Q: The target is an outer membrane protein beta-barrel domain-containing protein, with this sequence: MNTCLSLLMAVSMHIGLEGNYNNIHPHARCQIDNTITGAFYNSEESISIYAGKEFEIDRFVKLEVGLATGYSGGDIVPFMRYTDRGWFIAPAYEYDENNIGLTLGYEWKLK

The starting minibinder is: DEEEEKAEEVFEELEELQKKLMEAAKDELANLQKLMKKLKKLLASGDDDNDDEIKETLKKMAKELKKIRKIFLQFGPKFEKIADKLVN

The predicted pose of the binder on its target:
Amino acid sequence: MNTCLSLLMAVSMHIGLEGNYNNIHPHARCQIDNTITGAFYNSEESISIYAGKEFEIDRFVKLEVGLATGYSGGDIVPFMRYTDRGWFIAPAYEYDENNIGLTLGYEWKLK
Amino acid sequence: DEEEEKAEEVFEELEELQKKLMEAAKDELANLQKLMKKLKKLLASGDDDNDDEIKETLKKMAKELKKIRKIFLQFGPKFEKIADKLVN
């Protein structure tokens, strides 16, 4: 039986936000077709669990949309992430400041 | 505990490299931050007279993001090499 599991690492930076955030993200991801699920060490130094869908925009560009836990702004929050061959951009919401910014990063599979 | 010490060292190396990445991109990040503040103000006004300026601001943000992406990709192999220590 083929496993859906990938182990990944991401590095990030945050722009347009006031707080200090974790920028190194170990990540375990399971993907079957366009359904994605996983867990990662998030920017708030907590474990997020997520589920969602991956949409292929073109050969290299994907859009991920879903729901995640582990953020201080709520029990379950929506997420969206644009990816292009490891490069990613995600909108970020700073709950306490009612502030919107971006997370930028690079993610790769661990070998 | 030996494996735990190795993992801590690898994460410290990743964090140090991430700081160098931020330094390498600091001008582009500052420009993007200014553009984001401008965009937030334009959108908050809700005036359709701002549509051209919103589009121009988004174009400038896209230019900065392309520069930042290029810098991230230049650093990518170094991040991967450090992280390979966790699995080898």

A: Every structure and binding outcome here is a prediction from a computed model of the complex, not a measurement.

Q: The first trial makes the mutations Q18M and F79L. The binder's Gln18 hydrogen-bonds to the backbone of target Ser12 and rests against Asn23, while its Phe79 packs on target Val11 and Trp108. What happens?

A: Predicted binding is greatly reduced, and the model cannot place the binder with confidence. Methionine lacks glutamine's hydrogen-bonding amide and leucine lacks an aromatic ring, so either change could be responsible. The starting design remains the reference, the best so far.

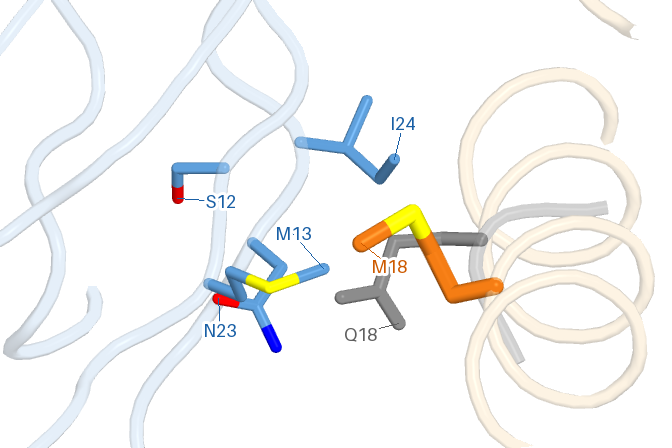
Q18M, overlaid on the earlier pose, near target Ser12, Met13, Asn23 and Ile24, with the old side chain gray, the new one orange and target residues blue. Only one of the repeated predictions is pictured each time, with dashes for its possible hydrogen bonds; the text counts only contacts that most of the models share.

Q: What about E15A with A83L? Binder Glu15 only grazes target Ile24, and binder Ala83 sits against target Trp108.

A: This variant ranks far lower, again with no reliable placement. Leucine may be too bulky for the space beside Trp108, though the loss of the glutamate cannot be ruled out.

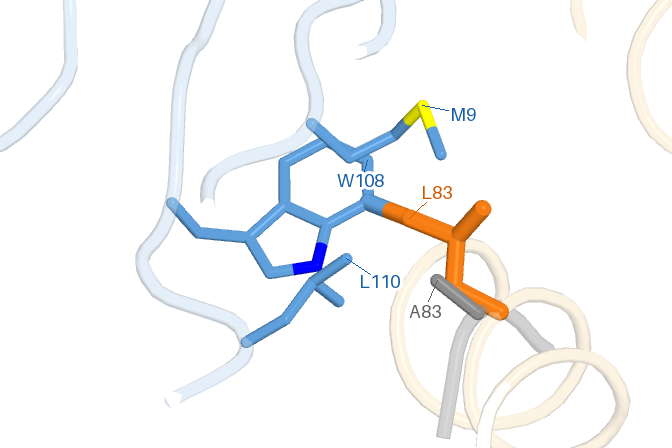
A83L beside target Met9, Trp108 and Leu110.

Q: Next come L14F and F79Y. Binder Leu14 touches target Ile24, and Phe79 lies on target Val11 and Trp108.

A: The pair is predicted to impair binding severely. Tyr79 keeps the same partners, and Phe14 adds target Met9 and Trp108. However, binder Phe11 loses target Met9 and Pro26, and Gln18 loses target Asn23. The larger side chains may gain their contacts by displacing their neighbors.

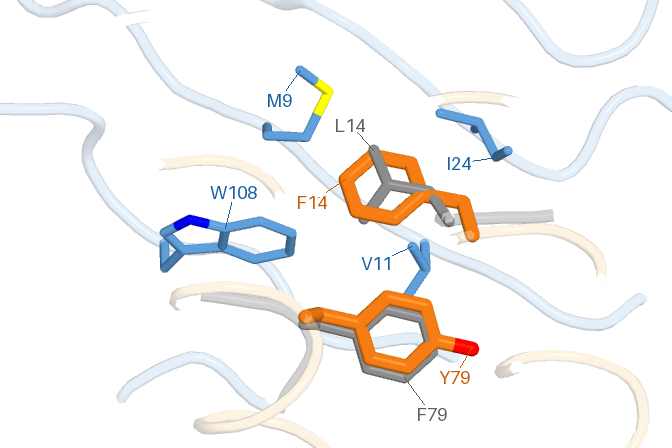
L14F and F79Y among target Met9, Val11, Ile24 and Trp108.

Q: How do Q18N and K40H fare? Gln18 meets target Ser12 and Asn23, and binder Lys40 hydrogen-bonds to target Asn99 and the Ile100 backbone.

A: The result is expected to be a much weaker binder. Asn18 keeps the Ser12 bond but no longer reaches Asn23, and His40 finds no stable partner. Both replacements are shorter, which suggests that reach matters for at least one of these polar positions.

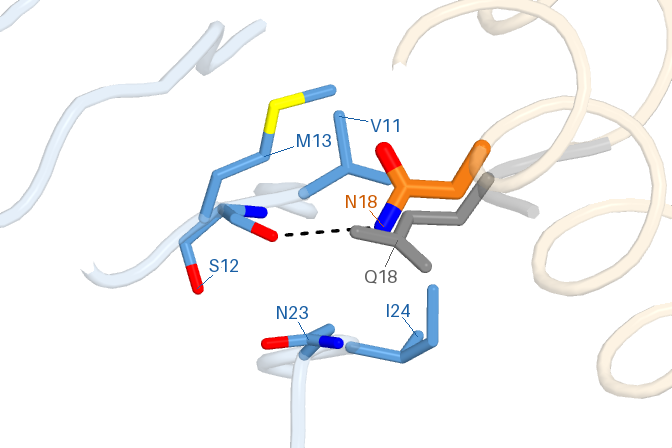
Q18N with target Ser12, Met13, Asn23 and Ile24.

Q: Take L65S with D84H. Binder Leu65 packs against target Ile89 and Leu104, and the binder's Asp84 just brushes target Lys111.

A: Predicted binding falls sharply. Ser65 merely skims target Trp87, and His84 does little more at target Lys109 and Leu110. A plausible cause is that small, polar serine leaves a hydrophobic patch on the target's strands uncovered.

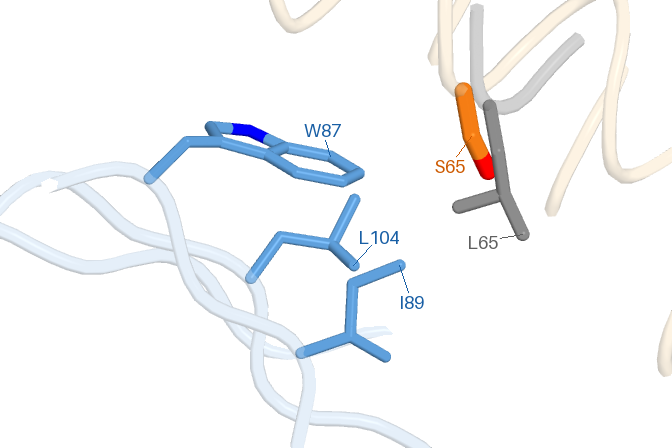
L65S facing target Trp87, Ile89 and Leu104.

Q: And F11A with L32D? Binder Phe11 covers target Met9, Ile24 and Pro26, while binder Leu32 contacts target Ile15.

A: That design ranks much lower, and the binder shifts on the target. Ala11 makes no lasting contact, and Asp32 still lies against Ile15. Removing a large ring and pressing a charge onto a nonpolar side chain could both be costly.

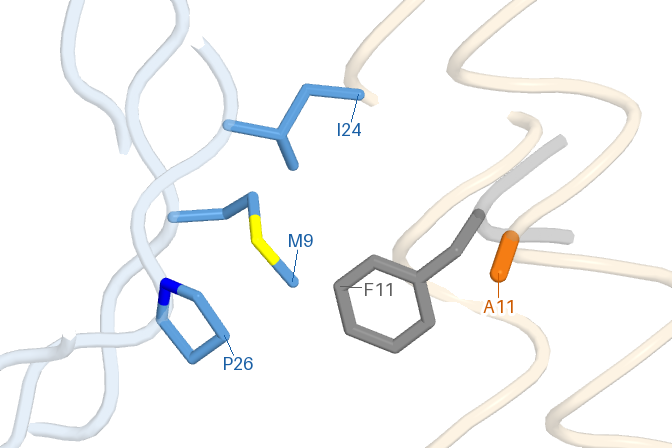
F11A near target Met9, Ile24 and Pro26.

Q: The next trial pairs L65P with L73Q. Leu65 rests on target Ile89 and Leu104, and binder Leu73 on target Tyr106.

A: Predicted binding is strongly reduced. Pro65 has only glancing contact with target Trp87 and Ile89, and Gln73 does not hold on to Tyr106. Hydrophobic packing is lost at both sites, and proline may also distort the binder's second helix.

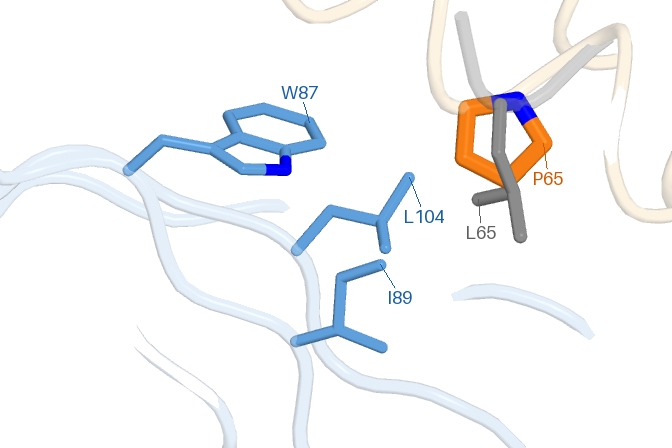
L65P with target Trp87, Ile89 and Leu104.

Q: What do A83G and D84N do? Ala83 packs on target Trp108, and binder Asp84 is barely in contact with target Lys111.

A: Predicted binding is improved, and this becomes the reference, with both mutations carried forward. Gly83 only brushes target Trp108 and Leu110, but Asn84 hydrogen-bonds to Trp108 and the Lys111 backbone, and packs on Lys111. Elsewhere, binder Glu15 settles on target Ile24, and Lys40 on target Ile100. Asparagine's amide can donate hydrogen bonds, which aspartate's carboxylate cannot, and glycine may give it room. Neither mutation is tested alone, so the credit is shared.

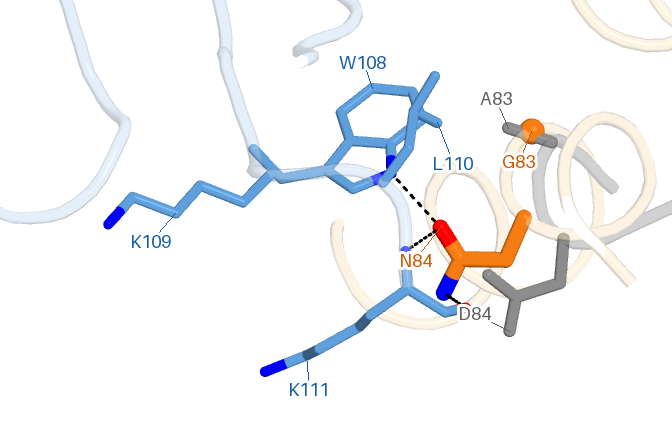
A83G and D84N beside target Trp108, Lys109, Leu110 and Lys111.

Q: From there, consider F11Y and M36W. Phe11 touches target Met9, Ile24 and Pro26, and binder Met36 lies on target Ile15, Gly101 and Leu102.

A: Predicted binding is essentially unchanged, so the reference stays. Tyr11 keeps Ile24 and trades its other contacts for a hydrogen bond to target Asn22. Trp36 leaves Ile15, holds Gly101 and Leu102, and both packs on target Ile100 and bonds to its backbone. Lys40 loses its packing on Ile100 and a bond to the target's Gly16 backbone. Gains and losses appear to balance.

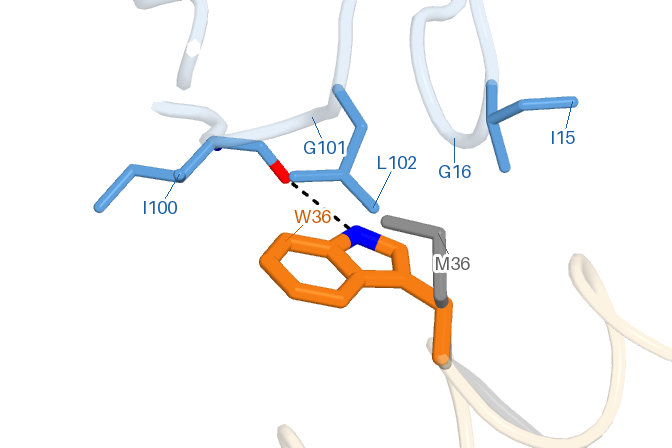
M36W among target Ile15, Gly16, Ile100, Gly101 and Leu102.

Q: What about M36L with F72L? Met36 has those same partners, and binder Phe72 spans target Met13, Trp87, Leu104, Gly105 and Tyr106.

A: The variant ranks about level with the reference and is not adopted. Leu36 gives up Leu102, Leu72 gives up Leu104, and binder Ile68 loses target Trp87. Most of the packing survives, so leucine seems an adequate hydrophobic substitute at both positions.

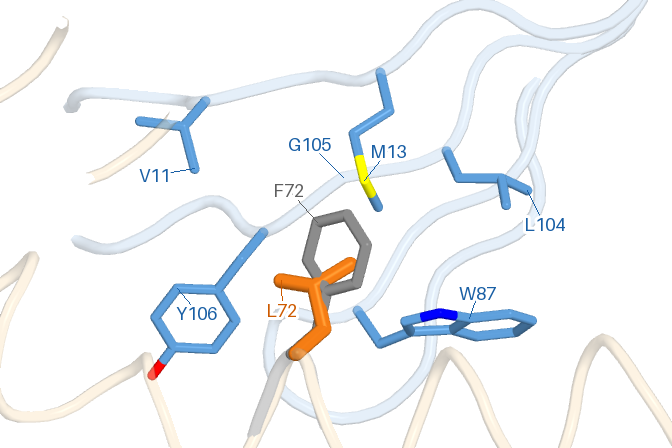
F72L against target Met13, Trp87, Leu104, Gly105 and Tyr106.

Q: Now L65G and E80W. Leu65 packs on target Ile89 and Leu104. Binder Glu80 hydrogen-bonds to target Tyr106 and lies against both it and Trp108.

A: A far weaker binder is expected, and the model settles on no trustworthy arrangement. Glycine removes the side chain from a hydrophobic contact and tends to destabilize helices, while tryptophan replaces a hydrogen-bonding carboxylate with a bulky ring. Either might be enough.

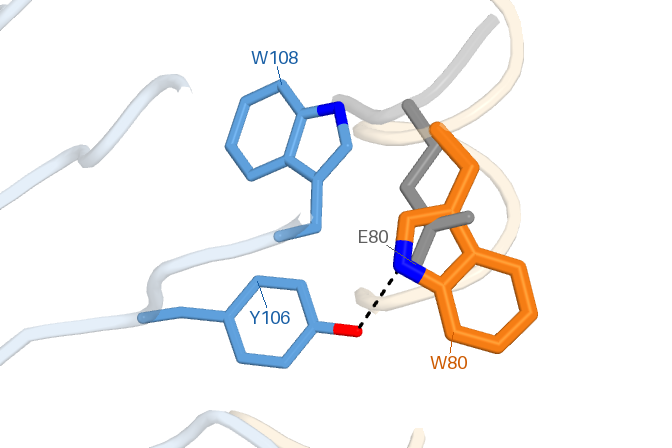
E80W next to target Tyr106 and Trp108.

Q: Suppose the mutations are L65V and N84W. Leu65 again starts on target Ile89 and Leu104, and Asn84 is hydrogen-bonded to target Trp108 and the Lys111 backbone.

A: Predicted binding is reduced. Val65 hardly reaches target Trp87 and Ile89, and Trp84 just grazes target Leu110, with the hydrogen bonds gone. Valine is hydrophobic but probably too short. Every replacement for Leu65 loses its packing, although each comes with a second mutation that clouds the blame.

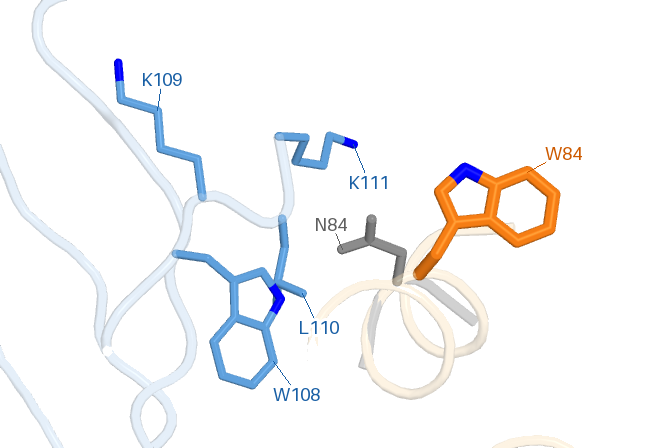
N84W with target Trp108, Lys109, Leu110 and Lys111.

Q: How does L32R combine with F79Y? Leu32 contacts target Ile15, and Phe79 contacts target Val11 and Trp108.

A: The combination ranks far below the reference. Both new residues keep the old partners, with Arg32 adding target Leu102 and Tyr79 adding target Tyr106. Meanwhile Gln18, Met36 and Ile68 of the binder lose target Asn23, Ile15 and Trp87, respectively. The contacts alone do not explain so large a drop. A charge or hydroxyl may be unwelcome on these nonpolar surfaces, which would fit the earlier trials with L32D and F79Y.

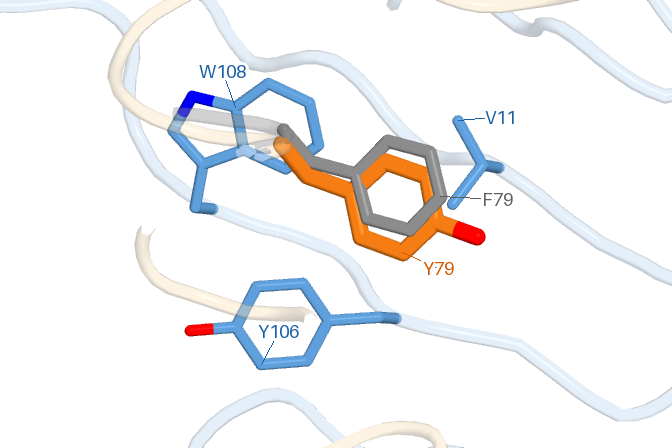
F79Y near target Val11, Tyr106 and Trp108.

Q: What follows from Q18G and E80N? Gln18 hydrogen-bonds to the target's Ser12 backbone, and Glu80 to target Tyr106.

A: They are predicted to impair binding heavily, leaving the binder's position uncertain. Glycine has no side chain to offer Ser12, and asparagine is shorter than glutamate and uncharged. The likely cost is weakening a polar anchor on each helix at once.

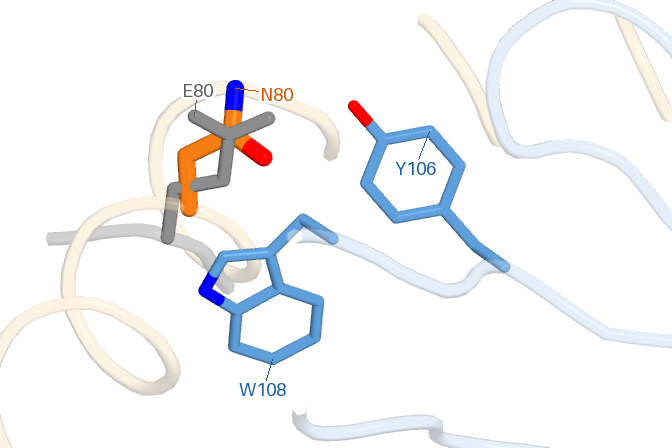
E80N, overlaid on the earlier pose, with target Tyr106 and Trp108.

Q: And E80D with V87I? Glu80 engages target Tyr106 and Trp108, and binder Val87 packs on target Leu110 and Lys111.

A: This design is expected to be a weaker binder. Both replacements keep their contacts, including the hydrogen bond to Tyr106, and Phe79 even gains Tyr106. The contacts therefore offer no explanation, though aspartate's shorter reach or lower helix propensity could contribute.

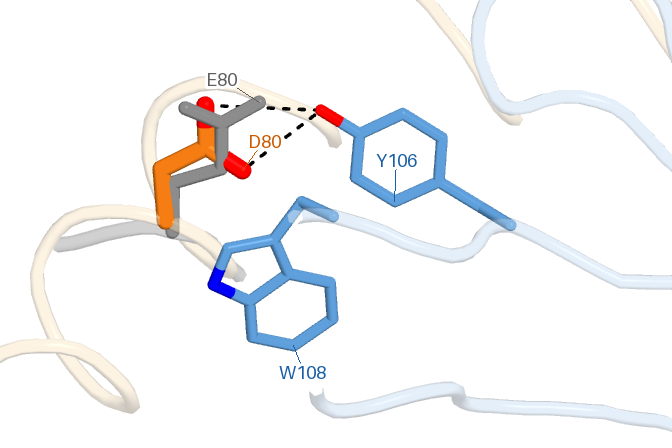
E80D beside target Tyr106 and Trp108.

Q: Consider M36L with E80Y. Met36 rests on target Ile15, Gly101 and Leu102, and Glu80 bonds to target Tyr106 while touching Trp108.

A: Predicted binding is much reduced. Leu36 keeps Ile15 and Gly101, while Tyr80 touches only Trp108, and several contacts along the first helix rearrange. Since M36L was tolerated alongside F72L, suspicion falls mainly on E80Y and the lost bond to Tyr106.

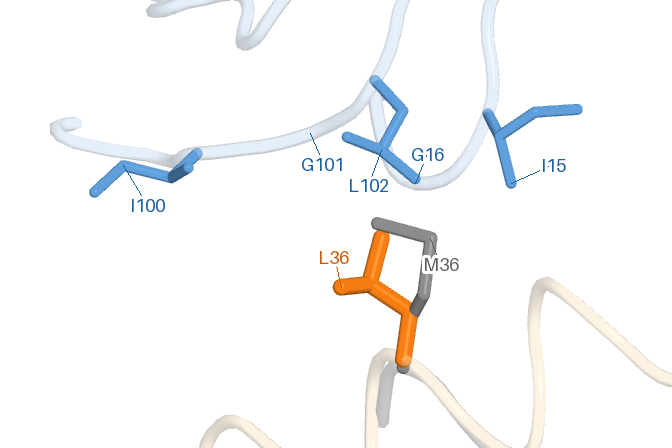
M36L among target Ile15, Gly16, Ile100, Gly101 and Leu102.

Q: What about L29A and G76A? Binder Leu29 packs on target Met13 and Ile15, and binder Gly76 scarcely touches target Tyr106.

A: The variant ranks higher and becomes the reference. Ala76 now packs on Tyr106, while Ala29 only skims Met13 and Ile15. Binder Gln18, Gln33 and Phe72 gain target Ile24, Gly16 and Val11, respectively, although binder Leu21 loses Met13 and Lys40 loses its bond to Gly16. Alanine at 76 may fill a small gap and steady the helix, and trimming Leu29 may let the first helix settle differently. Their separate effects are unknown.

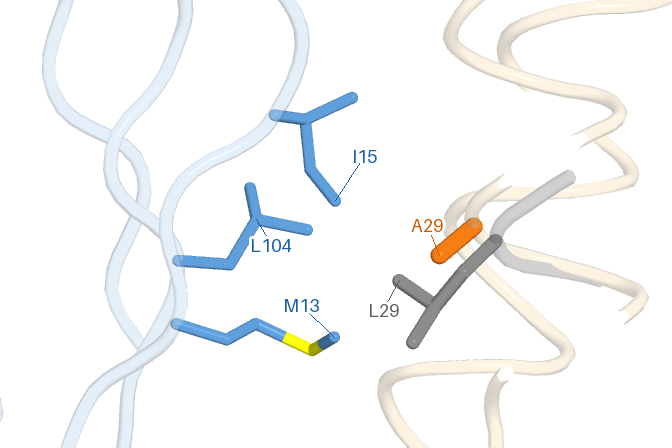
L29A near target Met13, Ile15 and Leu104.

Q: Which design is best overall?

A: That last one, which carries L29A, G76A, A83G and D84N. It ranks above the start and has a confidently predicted interface. Its sequence is: DEEEEKAEEVFEELEELQKKLMEAAKDEAANLQKLMKKLKKLLASGDDDNDDEIKETLKKMAKELKKIRKIFLQFAPKFEKIGNKLVN

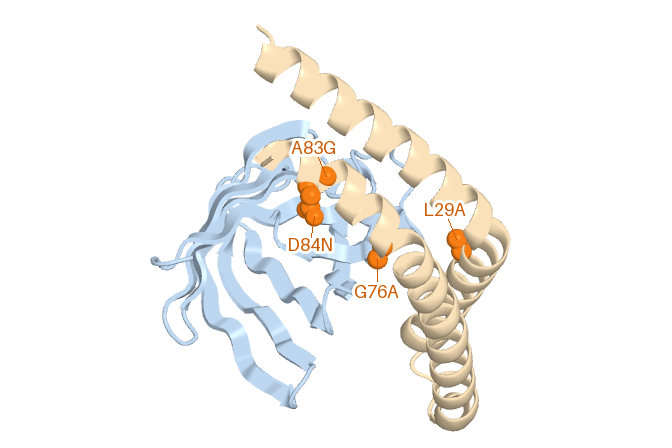
The whole final complex, with the target pale blue, the binder pale orange and side chains that differ from the start as orange spheres.

Q: So what does this target want from a binder?

A: The predictions favor two helices laying hydrophobic side chains across the target's strands, though with mutations always paired, the advice for any single position is an inference. On the first helix, they favor an aromatic at 11 by target Ile24, leucine at 32 on target Ile15, and a hydrophobic residue at 36 by target Gly101. On the second, they favor leucine at 65 on target Ile89 and Leu104, phenylalanine or leucine at 72, leucine at 73 on target Tyr106, and phenylalanine at 79 on target Val11 and Trp108.

Around this core, the favored polar anchors are Gln18 to the target's Ser12 backbone, Lys40 to target Asn99 and Ile100, Glu80 to target Tyr106, and Asn84 to target Trp108 and Lys111. Small residues suit binder positions 29, 76 and 83.

The predictions argue against shrinking Leu65, placing a charge at 32, adding bulk at 14 or 83, swapping Phe79 for tyrosine or leucine, and shortening the polar anchors or replacing them with rings, even when the new residue makes extra contacts.